The starting design was a 71-residue minibinder, modelled with two helices lying against a bacterial orotate phosphoribosyltransferase, an enzyme of pyrimidine synthesis. All structures and binding effects here were computed, not measured.

Target sequence: MEYRIKVAGLERSLPICPVNDQLSIAAFVIFGDVELTMACARELLKIAPEHDVLITAESKGIPLVYEMARQHSENRYLIARKAPKLYMRNVFSTEVTSITTVNRQMLFIDQNDADYMRGKRVLIVDDVISTGESLKAVEKLVNEAGGTVIGKMAILAEGPAKNRKDILFLEELPLFNADGSIKE

Starting binder: DEEFYREWGERYKREMAEVNAQVAKEAQELKDAGVSPKEVAEEKYLLSIEYFRDFIQDFMEEFNAAEAALQ

The two are predicted to dock like this:
Amino acid sequence: MEYRIKVAGLERSLPICPVNDQLSIAAFVIFGDVELTMACARELLKIAPEHDVLITAESKGIPLVYEMARQHSENRYLIARKAPKLYMRNVFSTEVTSITTVNRQMLFIDQNDADYMRGKRVLIVDDVISTGESLKAVEKLVNEAGGTVIGKMAILAEGPAKNRKDILFLEELPLFNADGSIKE
Amino acid sequence: DEEFYREWGERYKREMAEVNAQVAKEAQELKDAGVSPKEVAEEKYLLSIEYFRDFIQDFMEEFNAAEAALQ
């Protein structure tokens, strides 16, 4: 069963994947799709606020942010990593937990990237915004580095994310019931 | 071809069960930390969507590559 979507003027068919007896999720995969990546980057830049720095969380948004930077003539974009890397000299990190002490997500950048953001207008980009937990982690990391988050964007807003007033996106992506019908 | 899709279907089912087990484990950790049943349920729902979205994207990337290589 598939969900037909039109994004940035391109039509794609997304498989509707059952995940449990109550829920199915449409698989939106930008990796390997050069045409879609280029088109989405173009349309996102048309609605993007004025910015100095692009950042995304590892790893699904990297091709998108690269192409946005390329089209915007930027020579650098930043990646918030899910684990510290051996080449990081001084790890700058943040942790986002919702309501408990349980560690949900920890994101890392090196100090050079943190310094680069300081005093700058930072645009956060992801391929899909769903629960917003990754977005919250990146936003906290940027704020702690001394950057200013001036926008939060994605190609798709999934489920309740479509109602968020603090994000920009190109299209809505529904969540689905286990039978493949759209979940309201 | 039928064996290819059957094997990938079995892999999907197996790996999805692992994701569900991880969500259940994290929900139990919230309960053990004294989080209210309502908040545990809400957090479990949010975790499920986040983890399943990531899993499905990763799984479909690998499947699409394998299917293309079948040609």

Helix 2 supplied most of the interface. Its Phe52, Ile56 and Met60 covered a hydrophobic patch formed by target Cys17, Val19, Leu23, Ile25 and Ala27, while its Gln57, Asp58 and Glu61 gathered around target Lys60. From helix 1, Tyr12, Met16 and Asn20 met the target strand running from Cys17 to Val19. Each round was compared with the parent sequence, meaning the best design up to that point.

## Round 1: p.Phe52Arg

When p.Phe52Arg was applied to helix 2, predicted binding weakened. The phenylalanine had rested against target Val19, Leu23 and Ile25, whereas the arginine variant could not be placed reliably. A charge is probably unwelcome among those nonpolar side chains.

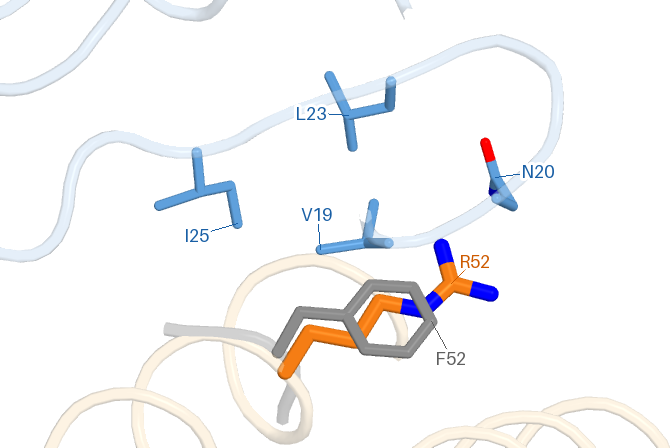
p.Phe52Arg, with the old side chain in gray, the new one in orange, and target Val19, Asn20, Leu23 and Ile25 in blue. Here and below, any dashes link polar atoms that lie close in one sampled model; the description keeps to bonds found in a majority of the models.

## Round 2: p.Tyr45Phe

The mutation p.Tyr45Phe held computed binding steady. In helix 2, the tyrosine had grazed target Leu175, and without its hydroxyl the ring leaned on target Lys183. A hydrogen bond from binder Glu43 to target Ser98 disappeared, and the parent sequence stayed.

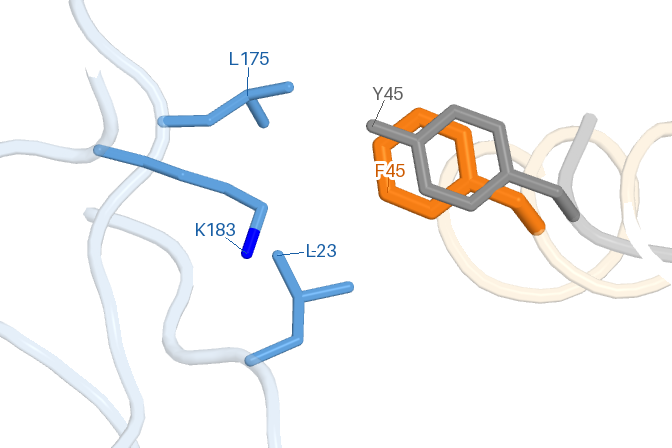
p.Tyr45Phe beside target Leu23, Leu175 and Lys183.

## Round 3: p.Met16Leu

For the p.Met16Leu variant, binding was predicted to remain unchanged. Either hydrophobic side chain reached from helix 1 to target Val19. Several helix 2 contacts shifted without net benefit, and the leucine was not kept.

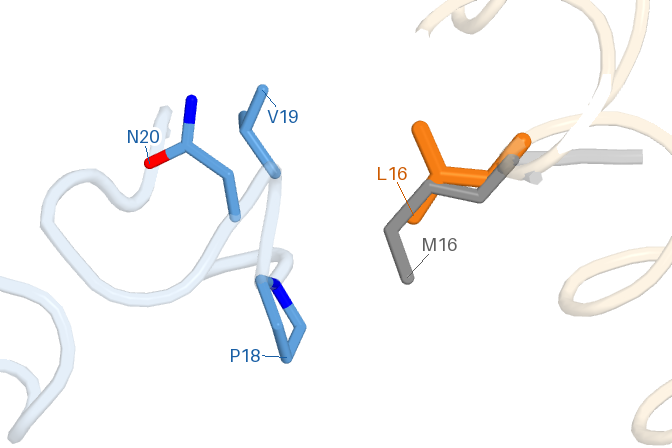
p.Met16Leu with target Pro18, Val19 and Asn20.

## Round 4: p.Gln57Tyr

With p.Gln57Tyr, modelled binding came out weaker than for the parent sequence. This helix 2 glutamine had touched target Lys60 and hydrogen-bonded to target Asp127 and the Phe28 backbone. The variant had no dependable placement, plausibly because a rigid ring cannot reproduce the amide's bonding geometry.

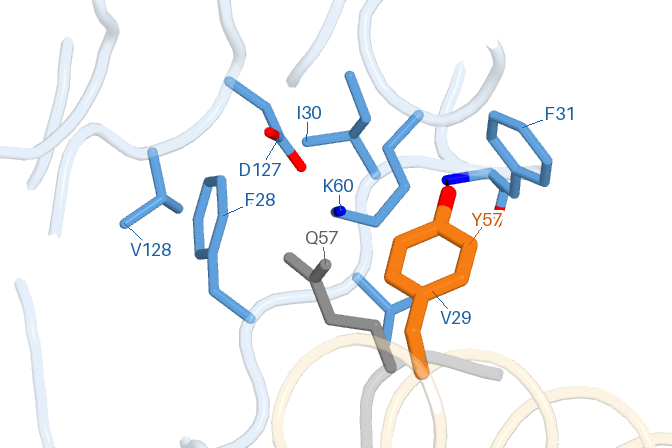
p.Gln57Tyr among target Phe28, Phe31, Lys60 and Asp127.

## Round 5: p.Glu39Val

When p.Glu39Val was introduced, expected binding stayed about the same. The helix 2 glutamate had only brushed target Ile99, and valine made no lasting contact, suggesting a peripheral position. Binder Tyr51 picked up target Asn103 and the bond to target Ser98 lapsed. The mutation was set aside.

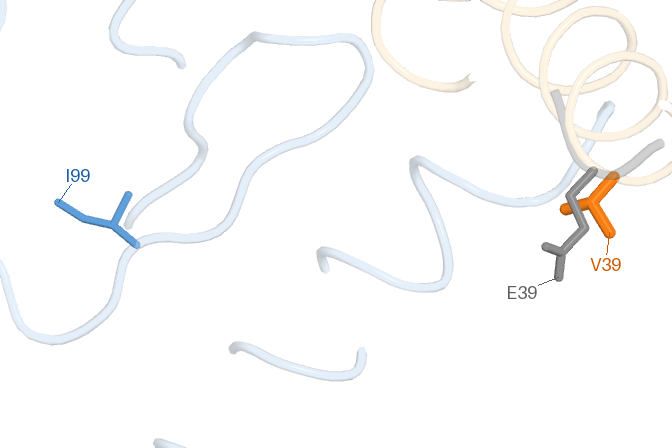
p.Glu39Val near target Ile99.

## Round 6: p.Ile56Tyr

The mutation p.Ile56Tyr worsened predicted binding. Isoleucine had nestled from helix 2 against target Cys17, Ile25 and Ala27, and no convincing complex emerged with tyrosine. Its size, its hydroxyl or both may have suited that nonpolar spot poorly.

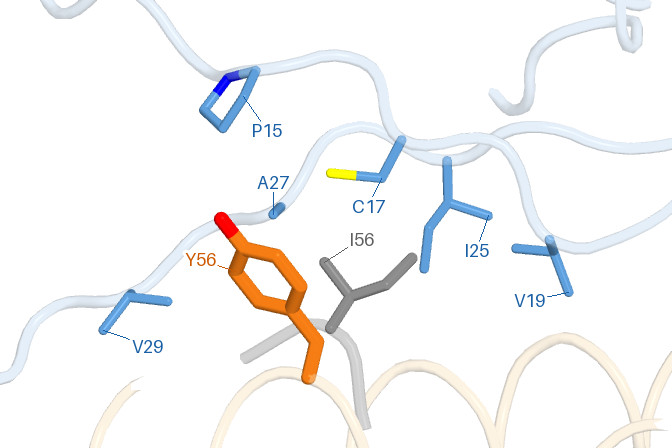
p.Ile56Tyr facing target Cys17, Val19, Ile25 and Ala27.

## Round 7: p.Glu50Arg

For p.Glu50Arg, computed binding was essentially unchanged. The helix 2 glutamate had skimmed target Gln105, Thr131 and Glu133. Arginine lay against Glu133 without forming a salt bridge, and the bond to target Ser98 was lost. The charge reversal was not carried forward.

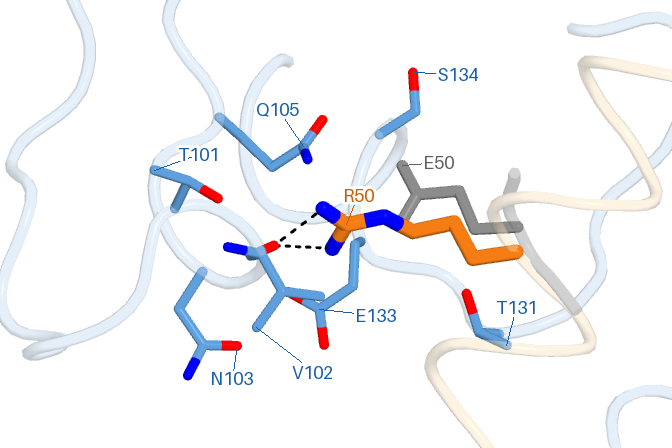
p.Glu50Arg near target Gln105, Thr131 and Glu133.

## Round 8: p.Leu46Tyr

With p.Leu46Tyr, predicted binding came out about equal to that of the parent sequence, still the starting design. Both side chains met target Thr131 from helix 2, so the larger ring apparently added little. The bond to target Ser98 dropped out again, and leucine stayed.

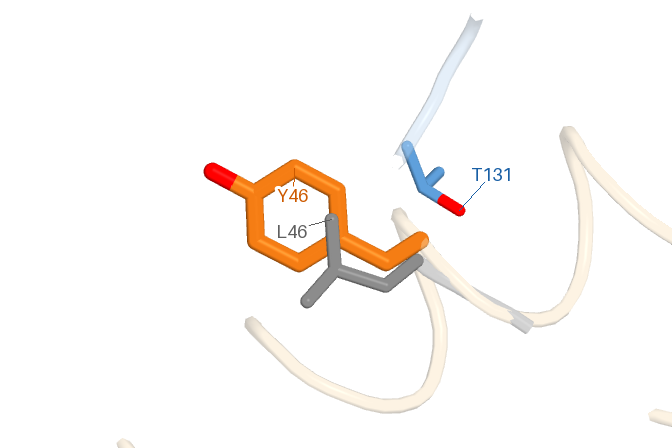
p.Leu46Tyr beside target Thr131.

## Round 9: p.Glu50Asp

When p.Glu50Asp was applied, modelled binding strengthened. Where glutamate had made only glancing contact, aspartate sat against target Thr131 and hydrogen-bonded to it. Being one carbon shorter probably put the carboxylate at a better distance. Despite losing the bond to target Ser98, this variant became the parent sequence.

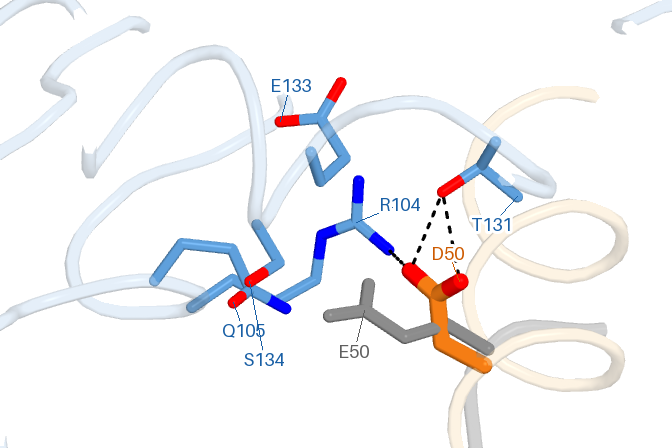
p.Glu50Asp with target Arg104, Gln105, Thr131 and Glu133.

## Round 10: p.Ile56Phe

The mutation p.Ile56Phe made predicted binding deteriorate sharply. Isoleucine had contacted target Cys17, Val19, Ile25 and Ala27, while the variant's position was uncertain. Since phenylalanine lacks tyrosine's hydroxyl, aromatic bulk is the likelier problem shared by both replacements.

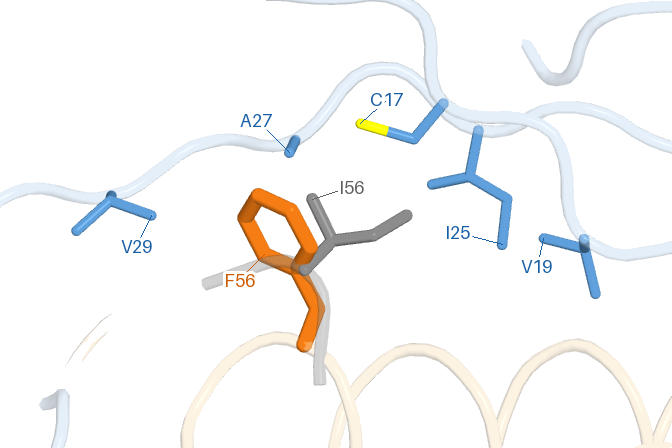
p.Ile56Phe facing target Cys17, Val19, Ile25 and Ala27.

## Round 11: p.Tyr45Met

For the p.Tyr45Met variant, binding was expected to stay level. Faint contacts with target Leu175 and Lys183 gave way to similarly faint ones with Gln22 and Leu23, and binder Ile49 gained target Leu175. Position 45 seemed tolerant, and tyrosine remained.

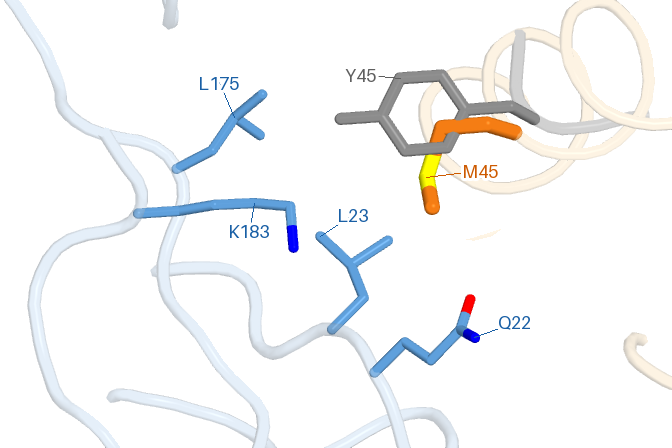
p.Tyr45Met near target Gln22, Leu23, Leu175 and Lys183.

## Round 12: p.Tyr12Leu + p.Leu46Phe + p.Arg53Asn

With p.Tyr12Leu + p.Leu46Phe + p.Arg53Asn, computed binding came out far weaker. Binder Tyr12 had hydrogen-bonded to the target Pro18 backbone, and binder Leu46 had touched target Thr131. From helix 2, Arg53 had contacted target Val128, bonded to the Ala26 backbone and formed a salt bridge with Glu158.

The variant gave no trustworthy arrangement. A short, neutral asparagine is unlikely to do the arginine's work, but no single mutation could be blamed.

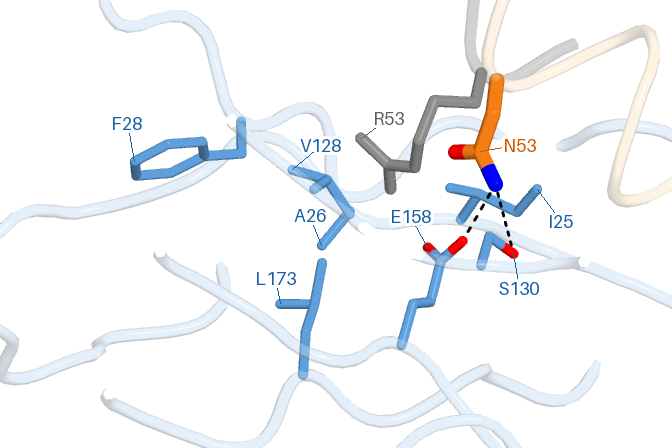
p.Arg53Asn among target Ile25, Ala26, Val128 and Glu158.

## Round 13: p.Met16Phe

When p.Met16Phe was introduced, predicted binding improved. Methionine had reached target Val19, and the ring covered Pro18 as well. Its broad face may have offered what leucine could not.

Other contacts moved too. Binder Tyr45 and Ile49 gained target Leu23, and Tyr45 also met target Lys183. Binder Tyr12 and Asn20 lost their hydrogen bonds to the target backbone, and Ile56 left target Ile25. Phe16 joined Asp50 in the parent sequence.

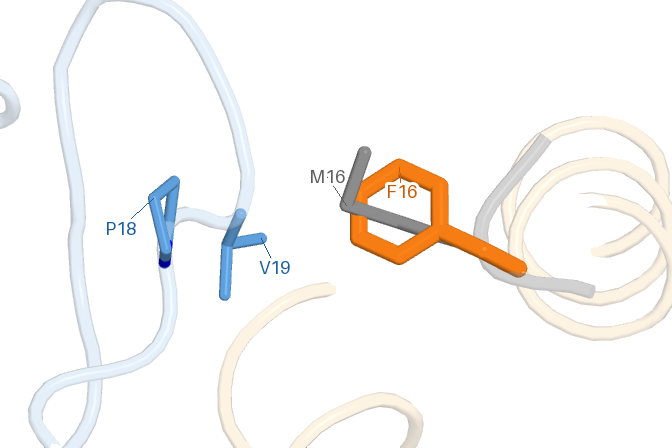
p.Met16Phe beside target Pro18 and Val19.

## Round 14: p.Glu43Asp + p.Leu47Thr + p.Ile49Val

The combination p.Glu43Asp + p.Leu47Thr + p.Ile49Val, all in helix 2, greatly weakened modelled binding. Position 43 traded contact with target Ile99 and Thr100 for a salt bridge to target Arg104, which position 47 hardly reached before or after. Val49 kept target Thr131 but lost Leu23 and Leu175. Reduced packing may have outweighed the new charge pair, though the mutations were not tested separately.

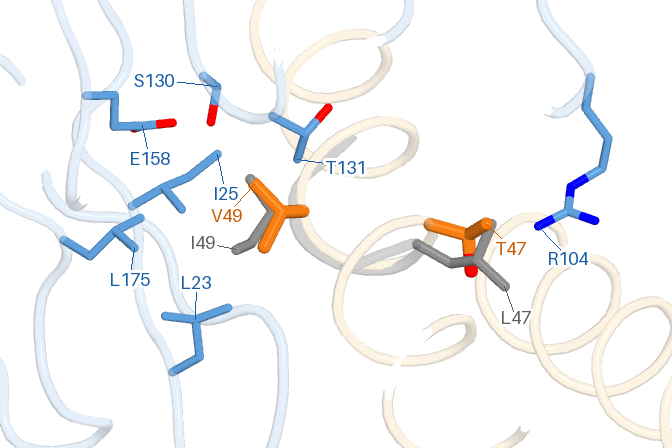
p.Ile49Val and p.Leu47Thr with target Leu23, Arg104, Thr131 and Leu175.

## Round 15: p.Glu61Ala

For p.Glu61Ala, binding was predicted to improve. Both side chains touched target Phe31 from helix 2, and the glutamate's original salt bridge to target Lys60 was already absent in the parent sequence. Elsewhere, binder Glu29 paired with target Arg104. An uncharged methyl group may suit the aromatic neighbour better, although the contacts do not settle the cause. Ala61 was kept.

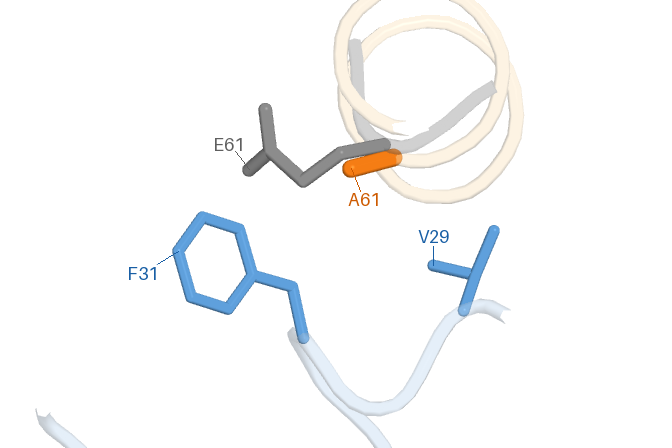
p.Glu61Ala beside target Val29 and Phe31.

## Round 16: p.Phe16Met + p.Leu47Met + p.Phe52Gly

With p.Phe16Met + p.Leu47Met + p.Phe52Gly, computed binding came out stronger, and all three were retained. The restored Met16 still met target Val19. Met47 reached target Arg104, where leucine had made no stable contact. Phe52 had by then been resting only on target Val19, and glycine scarcely touched that residue or Ile25.

Binder Tyr12 regained target Cys17 and Pro18, including the backbone hydrogen bond, while Tyr45 lost target Leu23. Removing two rings may have let helix 1 settle against the strand, but the credit belongs to the combination. The tolerance of glycine suggests that arginine's trouble at position 52 lay in what it introduced, more than in the missing ring.

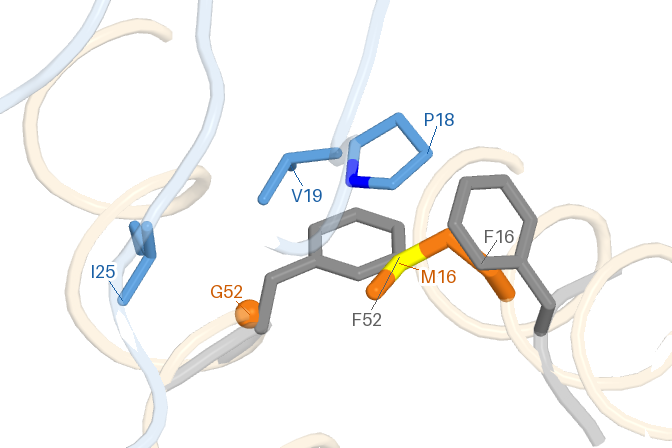
p.Phe16Met and p.Phe52Gly with target Pro18, Val19 and Ile25.

## What this target wants

The best design differed from the start by p.Leu47Met + p.Glu50Asp + p.Phe52Gly + p.Glu61Ala. Its predicted binding was far better, and its interface was modelled with confidence.

Final binder: DEEFYREWGERYKREMAEVNAQVAKEAQELKDAGVSPKEVAEEKYLMSIDYGRDFIQDFMAEFNAAEAALQ

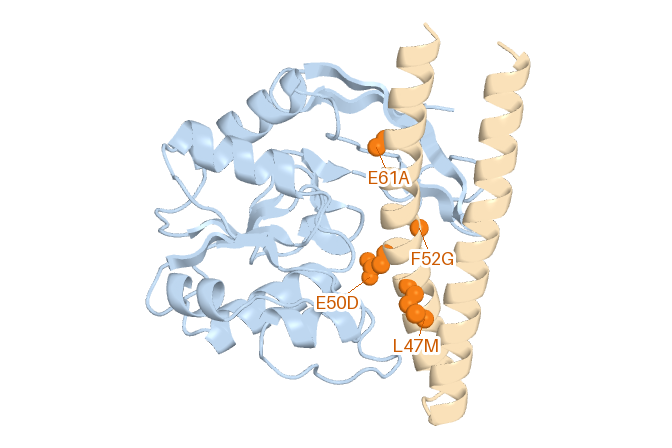
The whole final complex, with the target in pale blue, the binder in pale orange and side chains that differ from the start as orange spheres.

The predictions favor a compact hydrophobic core on helix 2. Binder Ile56 and Met60 cover the patch around target Cys17 and Ala27, and binder Ile49 spans target Leu23, Thr131 and Leu175. Well-placed polar groups complete that face: Asp50 for target Thr131, Arg53 for target Glu158 and the Ala26 backbone, Gln57 for target Asp127 and the Phe28 backbone, and Asp54 and Asp58 for target Lys60. Alanine is favored over glutamate at position 61.

On helix 1, the favored design uses Tyr12 and Asn20 to hydrogen-bond to the target strand, with a hydrophobic residue at 16 against target Val19. Phenylalanine helped there on its own, while methionine served alongside Met47 and Gly52. Binder positions 39, 45 and 46 accepted the single mutations tried.

The predictions argue against aromatic rings at 56, tyrosine at 57 and arginine at 52. They also disfavor the combinations that removed Tyr12 and Arg53, or that shortened residues 43, 47 and 49 together.